# Tuning a nanobody loop against an MSS4 homolog

The starting design is a nanobody that lays its CDR3 loop along a strand of its target, a homolog of the guanine nucleotide exchange factor MSS4 from Aculeata.

Target sequence: MSANKDINILKDQDEKNKLKVYCTFCPSKMLNAGVARLVNIEFNLPYIHRKGEGEADQQELITDYWLVEDMYTFENIGVSHTVDNVKYLACADCERGPVGWHDVSTKKSYIALSRVKHE

Starting nanobody: QVQLQESGGGLVQPGGSLRLSCAASGRIKSNYDSSWFRQAPGKEREFVATAYGSDGSTFYADSVQGRFTVSRDNAKNTVYLQMNSLKPEDTAVYYCAISWYSGGTYFFFYWGQGTQVTVSS

Predicted starting complex, target first:
Amino acid sequence: MSANKDINILKDQDEKNKLKVYCTFCPSKMLNAGVARLVNIEFNLPYIHRKGEGEADQQELITDYWLVEDMYTFENIGVSHTVDNVKYLACADCERGPVGWHDVSTKKSYIALSRVKHE
Amino acid sequence: QVQLQESGGGLVQPGGSLRLSCAASGRIKSNYDSSWFRQAPGKEREFVATAYGSDGSTFYADSVQGRFTVSRDNAKNTVYLQMNSLKPEDTAVYYCAISWYSGGTYFFFYWGQGTQVTVSS
């Protein structure tokens, strides 16, 4: 219920991100406003790990993502090696992630709304 | 935050030359690779050239080999693309990118906003 209310203030009438998308740990801007589309898709995303710790053992089911059709849309991003047909996404400035995932088959990228800051 | 700024685009006649610049600011890895890509209207973005940070070697797409030269000025943190013998087929938005592999889990990259090159009489 509150997630639906929060999501409505983050999207425009075309389902695009109304605000710029930033890393939660540093001032890095990853996406400009209006370049990604809100989608609802279930994915078990590993918990955020510290730089150098490797992939977290525990995962979180997340359903609300900014869909980015083209990797070139990111102002910056980090991309992991392939794990089970996906790559994990991280902030390029601070190297923390995963903030999302990339589907190798479709070449689409998904940024978790709950893993980023909107301003 | 690293930012990339392309410049040097414009309108040029076939056979002409342009030099594109890409100025990088912010905290940049010392061993980064520099690349140029381009995208014509209605087409996918394609690779043009790379200058590798590790050894200074270069690599070019077949379509630009012998006509384009990529170079770096490390003192200015600037990458250049010298484009000679330009053809109408070179018309595109040209994007600069820098990238590095941290030796960990991730490969990182940044993209510029692009600069328009138009080759036409």

Numbering runs sequentially along each chain. The binder's T105, F107, F109 and W111 form backbone hydrogen bonds with the target's H81, V79, I77 and E75, respectively. In between, the side chains of Y106, F108 and Y110 rest on the target's surface. Outside the loop, binder K29 makes a salt bridge with target E95, and binder R45 leans on target Y72.

All structures and outcomes here come from computation, not from experiment. Each variant is compared with the current lead, initially this design, and swaps always name binder residues.

## F108W

Q: F108 lies against the target's G78, C91, A92 and E95. What does the larger tryptophan do here?

A: The swap is predicted to impair binding. The variant has no dependable pose, perhaps because a double ring is too bulky for this spot.

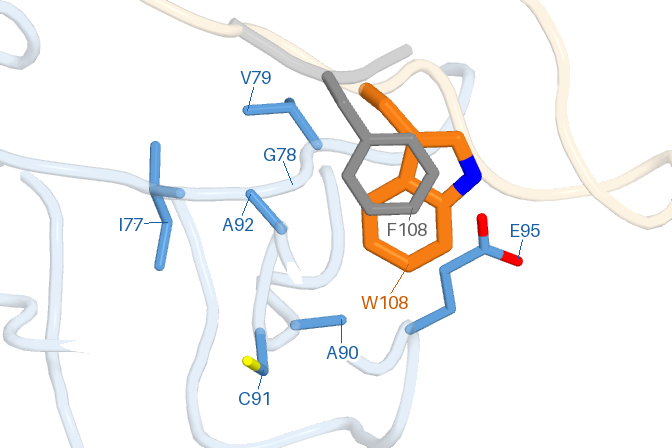
F108W near target G78, C91, A92 and E95, with the old side chain gray, the new one orange and target residues blue. Only one of the repeated predictions is pictured each time, with dashes for its possible hydrogen bonds; some don't hold up in repeat predictions, and the text doesn't count them.

## Y101T+Y106W+F108K

Q: Y101 has no lasting target contact, Y106 covers the target's G78–S80 and Y88–A90, and F108 sits by A92. What if all three change?

A: The combination is computed to be strongly unfavorable. Its placement is uncertain. Lysine's charge may suit the largely nonpolar site at 108 poorly, but no swap is isolated.

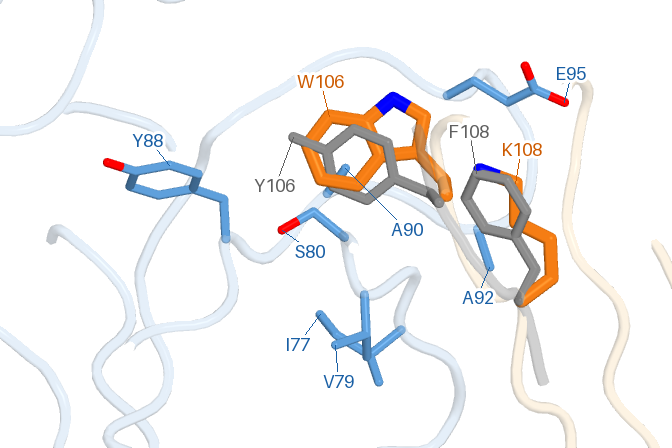
Y106W and F108K with target V79, Y88, A90, A92 and E95.

## Y106Q

Q: Y106 spans two target strands, around V79 and A90. How does glutamine compare?

A: It is predicted to impair binding severely. No reliable pose emerges, and a slim polar chain probably cannot cover what the ring does.

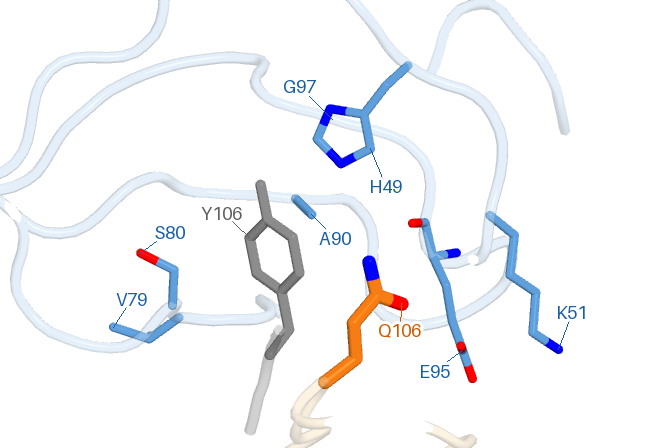
Y106Q overlaid on the earlier pose, near target V79, S80 and A90.

## T105V

Q: T105 hydrogen-bonds through its backbone to target H81. What happens when a methyl replaces its hydroxyl?

A: This is computed to be unfavorable, and the pose becomes uncertain. Valine could make the same backbone bond, so the contacts don't explain the result.

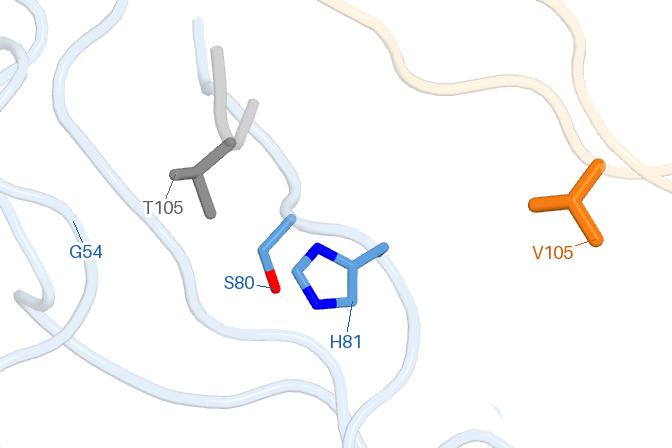
T105V overlaid on the earlier pose, near target G54, S80 and H81.

## Y106F+F108H+F109Y

Q: Y106 lies over target A90, F108 meets A92, and F109 touches I77 and V79. How does a different ring at each position fare?

A: Together the swaps are predicted to impair binding. With no settled pose, the cause is unclear, though added polarity at 108 and 109 may contribute.

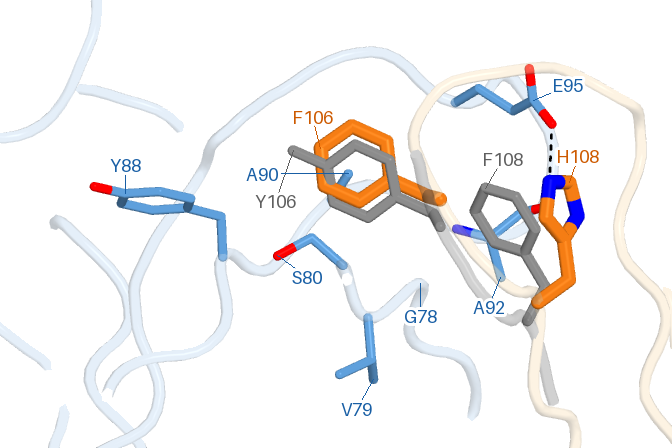
Y106F and F108H with target G78, V79, Y88, A90 and A92.

## F108N

Q: What about small, polar asparagine where F108 contacts the target's G78, C91, A92 and E95?

A: The computed effect is unfavorable. The variant cannot be placed reliably, and its amide may find too few partners to repay the loss of surrounding water.

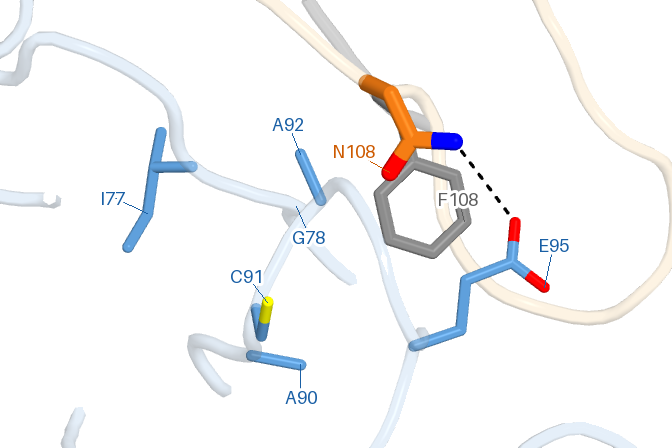
F108N beside target G78, C91, A92 and E95.

## F107E

Q: F107 engages target V79 through a backbone hydrogen bond. What follows from putting glutamate there?

A: The swap is predicted to improve binding, and this variant becomes the current lead. E107 keeps the backbone bond, while binder Y106 gains a hydrogen bond to target E55. The old ring was apparently dispensable, and the benefit may be indirect.

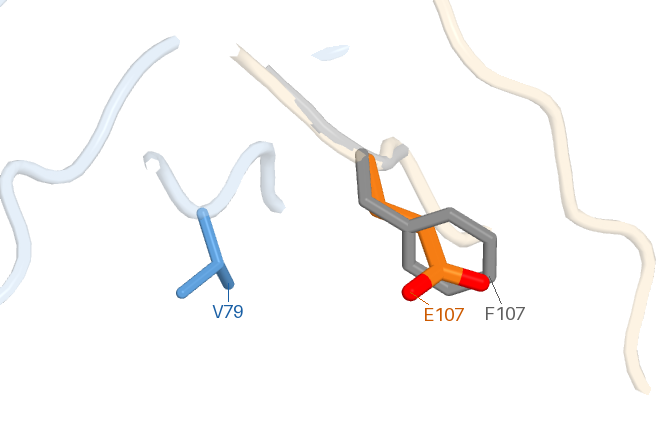
F107E next to target V79.

## F109L

Q: In the current lead, F109 bonds to the backbone of target I77 and rests against V79. How does leucine do?

A: It is computed to be highly unfavorable. No trustworthy pose remains, suggesting that this position needs the reach or flat face of the ring as well as hydrophobicity.

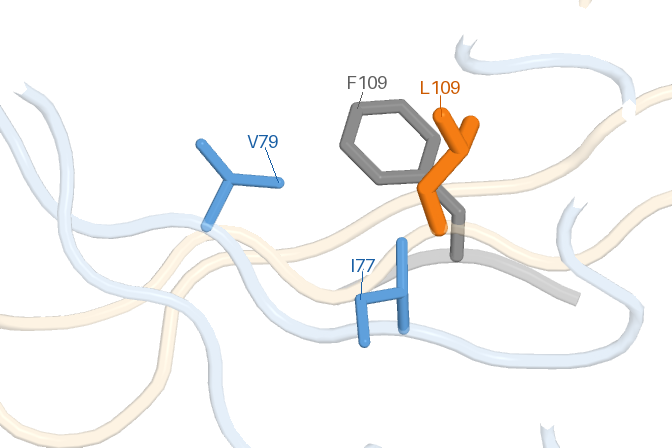
F109L with target I77 and V79.

## Y106L

Q: Besides its patch on the two strands, Y106 now touches target H49 and hydrogen-bonds to E55. What does leucine do in its place?

A: Leucine is predicted to impair binding sharply. The pose is unresolved, plausibly because leucine covers less surface and cannot bond to E55.

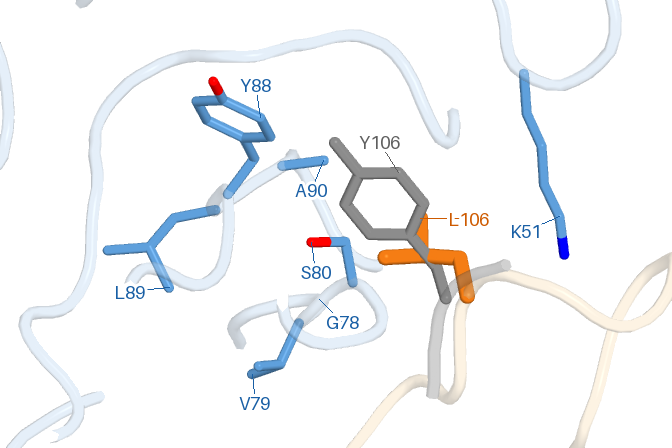
Y106L among target G78, V79, S80, Y88, L89 and A90.

## Y106H

Q: Histidine offers a ring and hydrogen bonding. How does it compare with Y106 across target V79, A90 and E55?

A: This swap is computed to be very unfavorable. The variant finds no clear position, and its smaller, more polar ring likely falls short of spanning the patch.

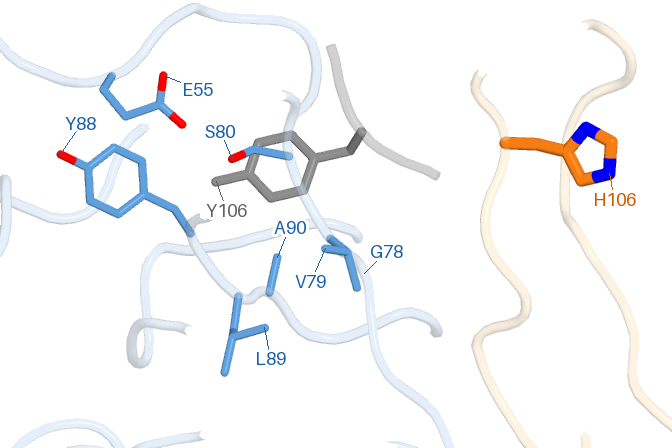
Y106H overlaid on the earlier pose, near target E55, V79, Y88 and A90.

## S102T+Y106R+F108I

Q: S102 hydrogen-bonds to target E95, Y106 bridges the strands, and F108 contacts C91 and A92. What comes of changing them together?

A: The set is predicted to impair binding greatly, and its pose is in doubt. Losing the ring at 106 is a plausible cause, though the effects cannot be separated.

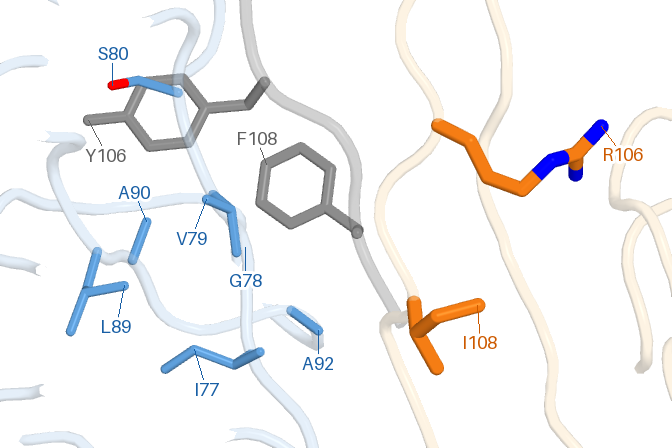
Y106R and F108I overlaid on the earlier pose, near target V79, A90 and A92.

## Y106K

Q: Y106 reaches from the patch around target A90 to the acidic E55. What does a positive lysine do here?

A: The computed result is strongly unfavorable. There is no dependable pose, and any attraction to E55 seems unable to replace the ring's broad contact.

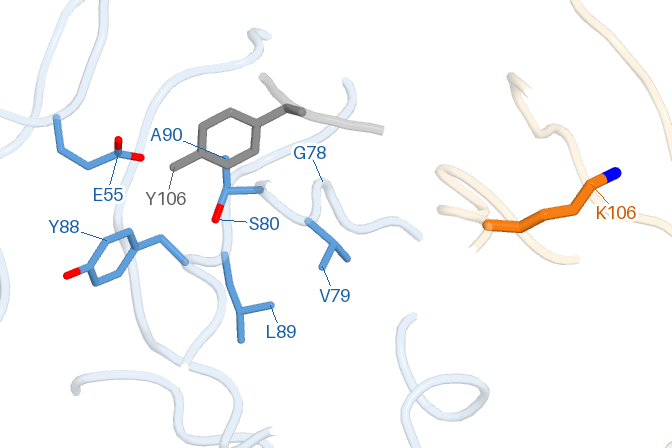
Y106K overlaid on the earlier pose, near target E55, V79, Y88 and A90.

## F108I

Q: F108 still touches the target's G78, C91, A92 and E95. How does isoleucine fare as a single swap?

A: It is computed to be favorable, making F107E+F108I the current lead. I108 keeps only the contacts with A92 and E95. Binder W100 also loses its contacts with those residues, and T105 loses its backbone bond to target H81.

Those losses don't explain a gain. One possibility is that isoleucine, compact, nonpolar and comfortable in strands, suits the extended loop.

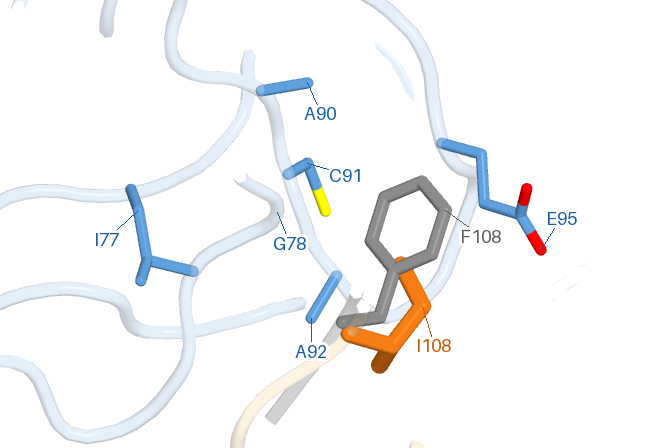
F108I with target G78, C91, A92 and E95.

## F109L alongside I108

Q: With isoleucine next door, F109 touches target I77 and V79 and bonds to the I77 backbone. What does leucine do in this setting?

A: Again the swap is predicted to impair binding severely. The pose is unreliable, which supports the idea that the ring itself matters.

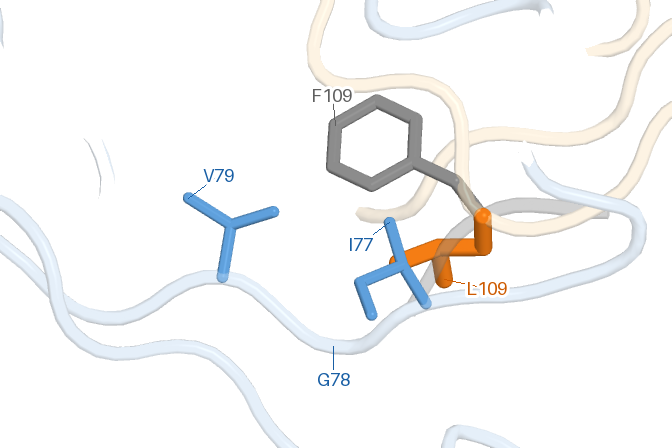
F109L overlaid on the earlier pose, near target I77, G78 and V79.

## S102F+Y106F+F109I

Q: S102 bonds to target E95, Y106 covers G78–S80, Y88 and A90, and F109 meets I77 and V79. What happens with nonpolar replacements at all three?

A: The variant is computed to be highly unfavorable and cannot be placed with confidence. It gives up two hydroxyls and the ring at 109, any of which might matter.

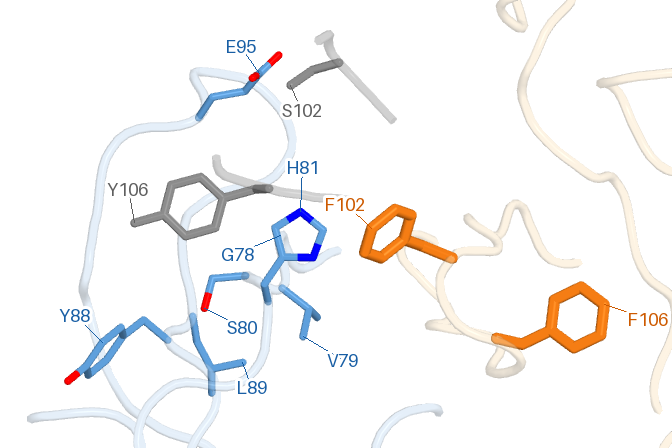
Y106F and S102F overlaid on the earlier pose, near target V79, Y88 and E95.

## Y101W+Y106V+F109M

Q: Y101 makes no persistent contact, while Y106 and F109 both touch target V79. How does this trio of swaps fare?

A: It is predicted to impair binding heavily. No stable placement emerges. Removing both contacting rings is the likely problem, though the blame cannot be divided.

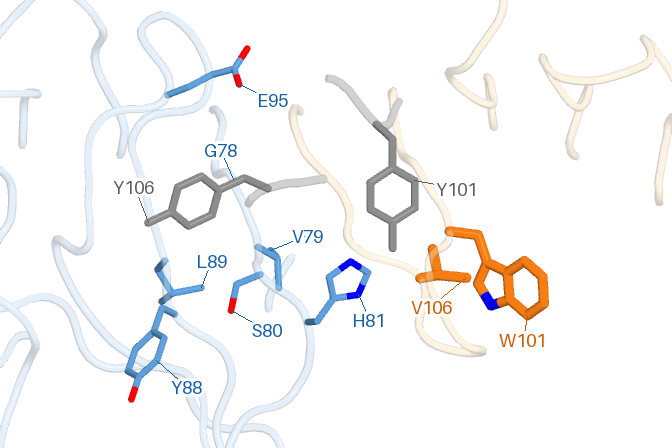
Y106V and Y101W overlaid on the earlier pose, near target V79, S80 and Y88.

## Y110G

Q: Y110 rests on target N76, A92 and D93, hydrogen-bonding to D93 and the A92 backbone. What if its side chain is removed?

A: The change is computed to be very unfavorable, leaving the pose uncertain. Glycine can supply neither the ring nor the hydroxyl, and it may also loosen the strand.

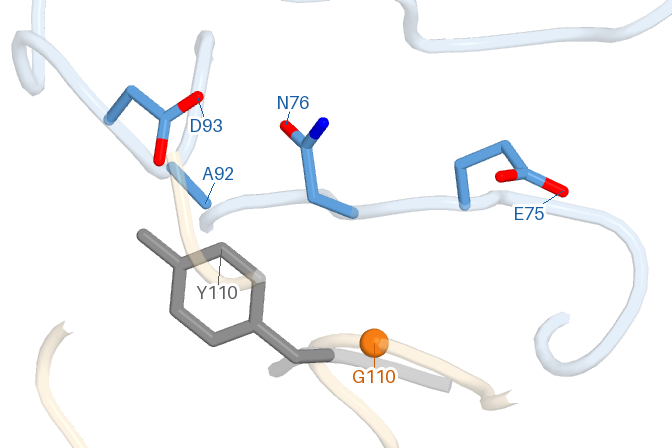
Y110G overlaid on the earlier pose, near target N76, A92 and D93.

## G103R+T105G+Y106W

Q: G103 has no regular target contact, T105 only grazes V79–H81, and Y106 covers G78–S80, Y88 and A90. What do these swaps do together?

A: They are predicted to improve binding, and all three are kept. W106 holds the tyrosine's patch and adds target L89 and E95. R103 finds no lasting partner, and G105 still just brushes the surface.

The wider ring may explain the gain, but no variant isolates it. Y106W also appeared in an unfavorable combination, so context probably matters.

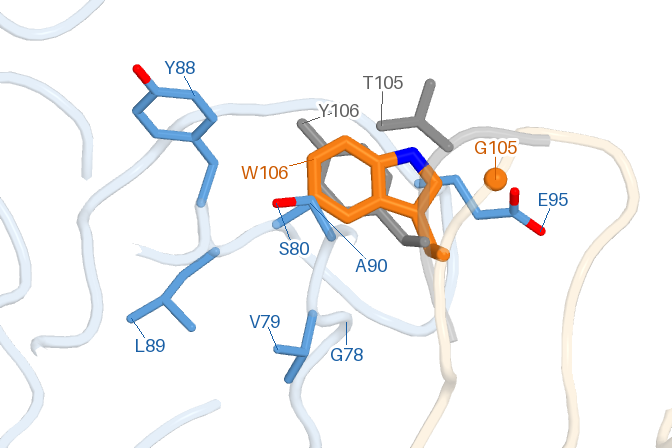
Y106W and T105G with target V79, S80, Y88, L89, A90 and E95.

## The resulting design

The best design overall carries G103R+T105G+Y106W+F107E+F108I. It has a confidently modelled interface and is predicted to bind far better than the start.

Final nanobody: QVQLQESGGGLVQPGGSLRLSCAASGRIKSNYDSSWFRQAPGKEREFVATAYGSDGSTFYADSVQGRFTVSRDNAKNTVYLQMNSLKPEDTAVYYCAISWYSRGGWEIFYWGQGTQVTVSS

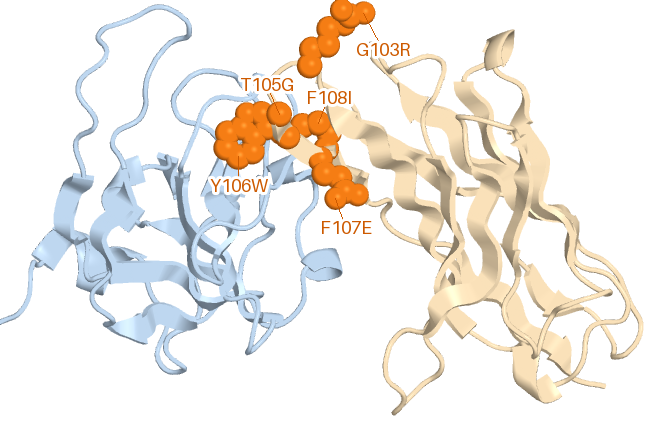
The final complex, with the target pale blue, the binder pale orange and side chains that differ from the start as orange spheres.

## What this target wants

The predictions favor an extended binder segment whose backbone at 107, 109 and 111 pairs with the target's V79, I77 and E75. At the edges, binder S102 hydrogen-bonds to target E95, while R45 and W111 rest against target Y72.

Along that segment, they favor a large aromatic at 106, tyrosine or in the final context tryptophan, to cover target G78–S80 and Y88–A90. Position 107 works through its backbone and does better with glutamate than phenylalanine. At 108, compact, nonpolar isoleucine is preferred beside target A92. Phenylalanine suits 109, against I77 and V79, and tyrosine at 110 provides both a ring and hydrogen bonds around A92 and D93.

The predictions argue against smaller or nonaromatic residues at 106, tryptophan or asparagine at 108, leucine at 109, glycine at 110 and valine at 105.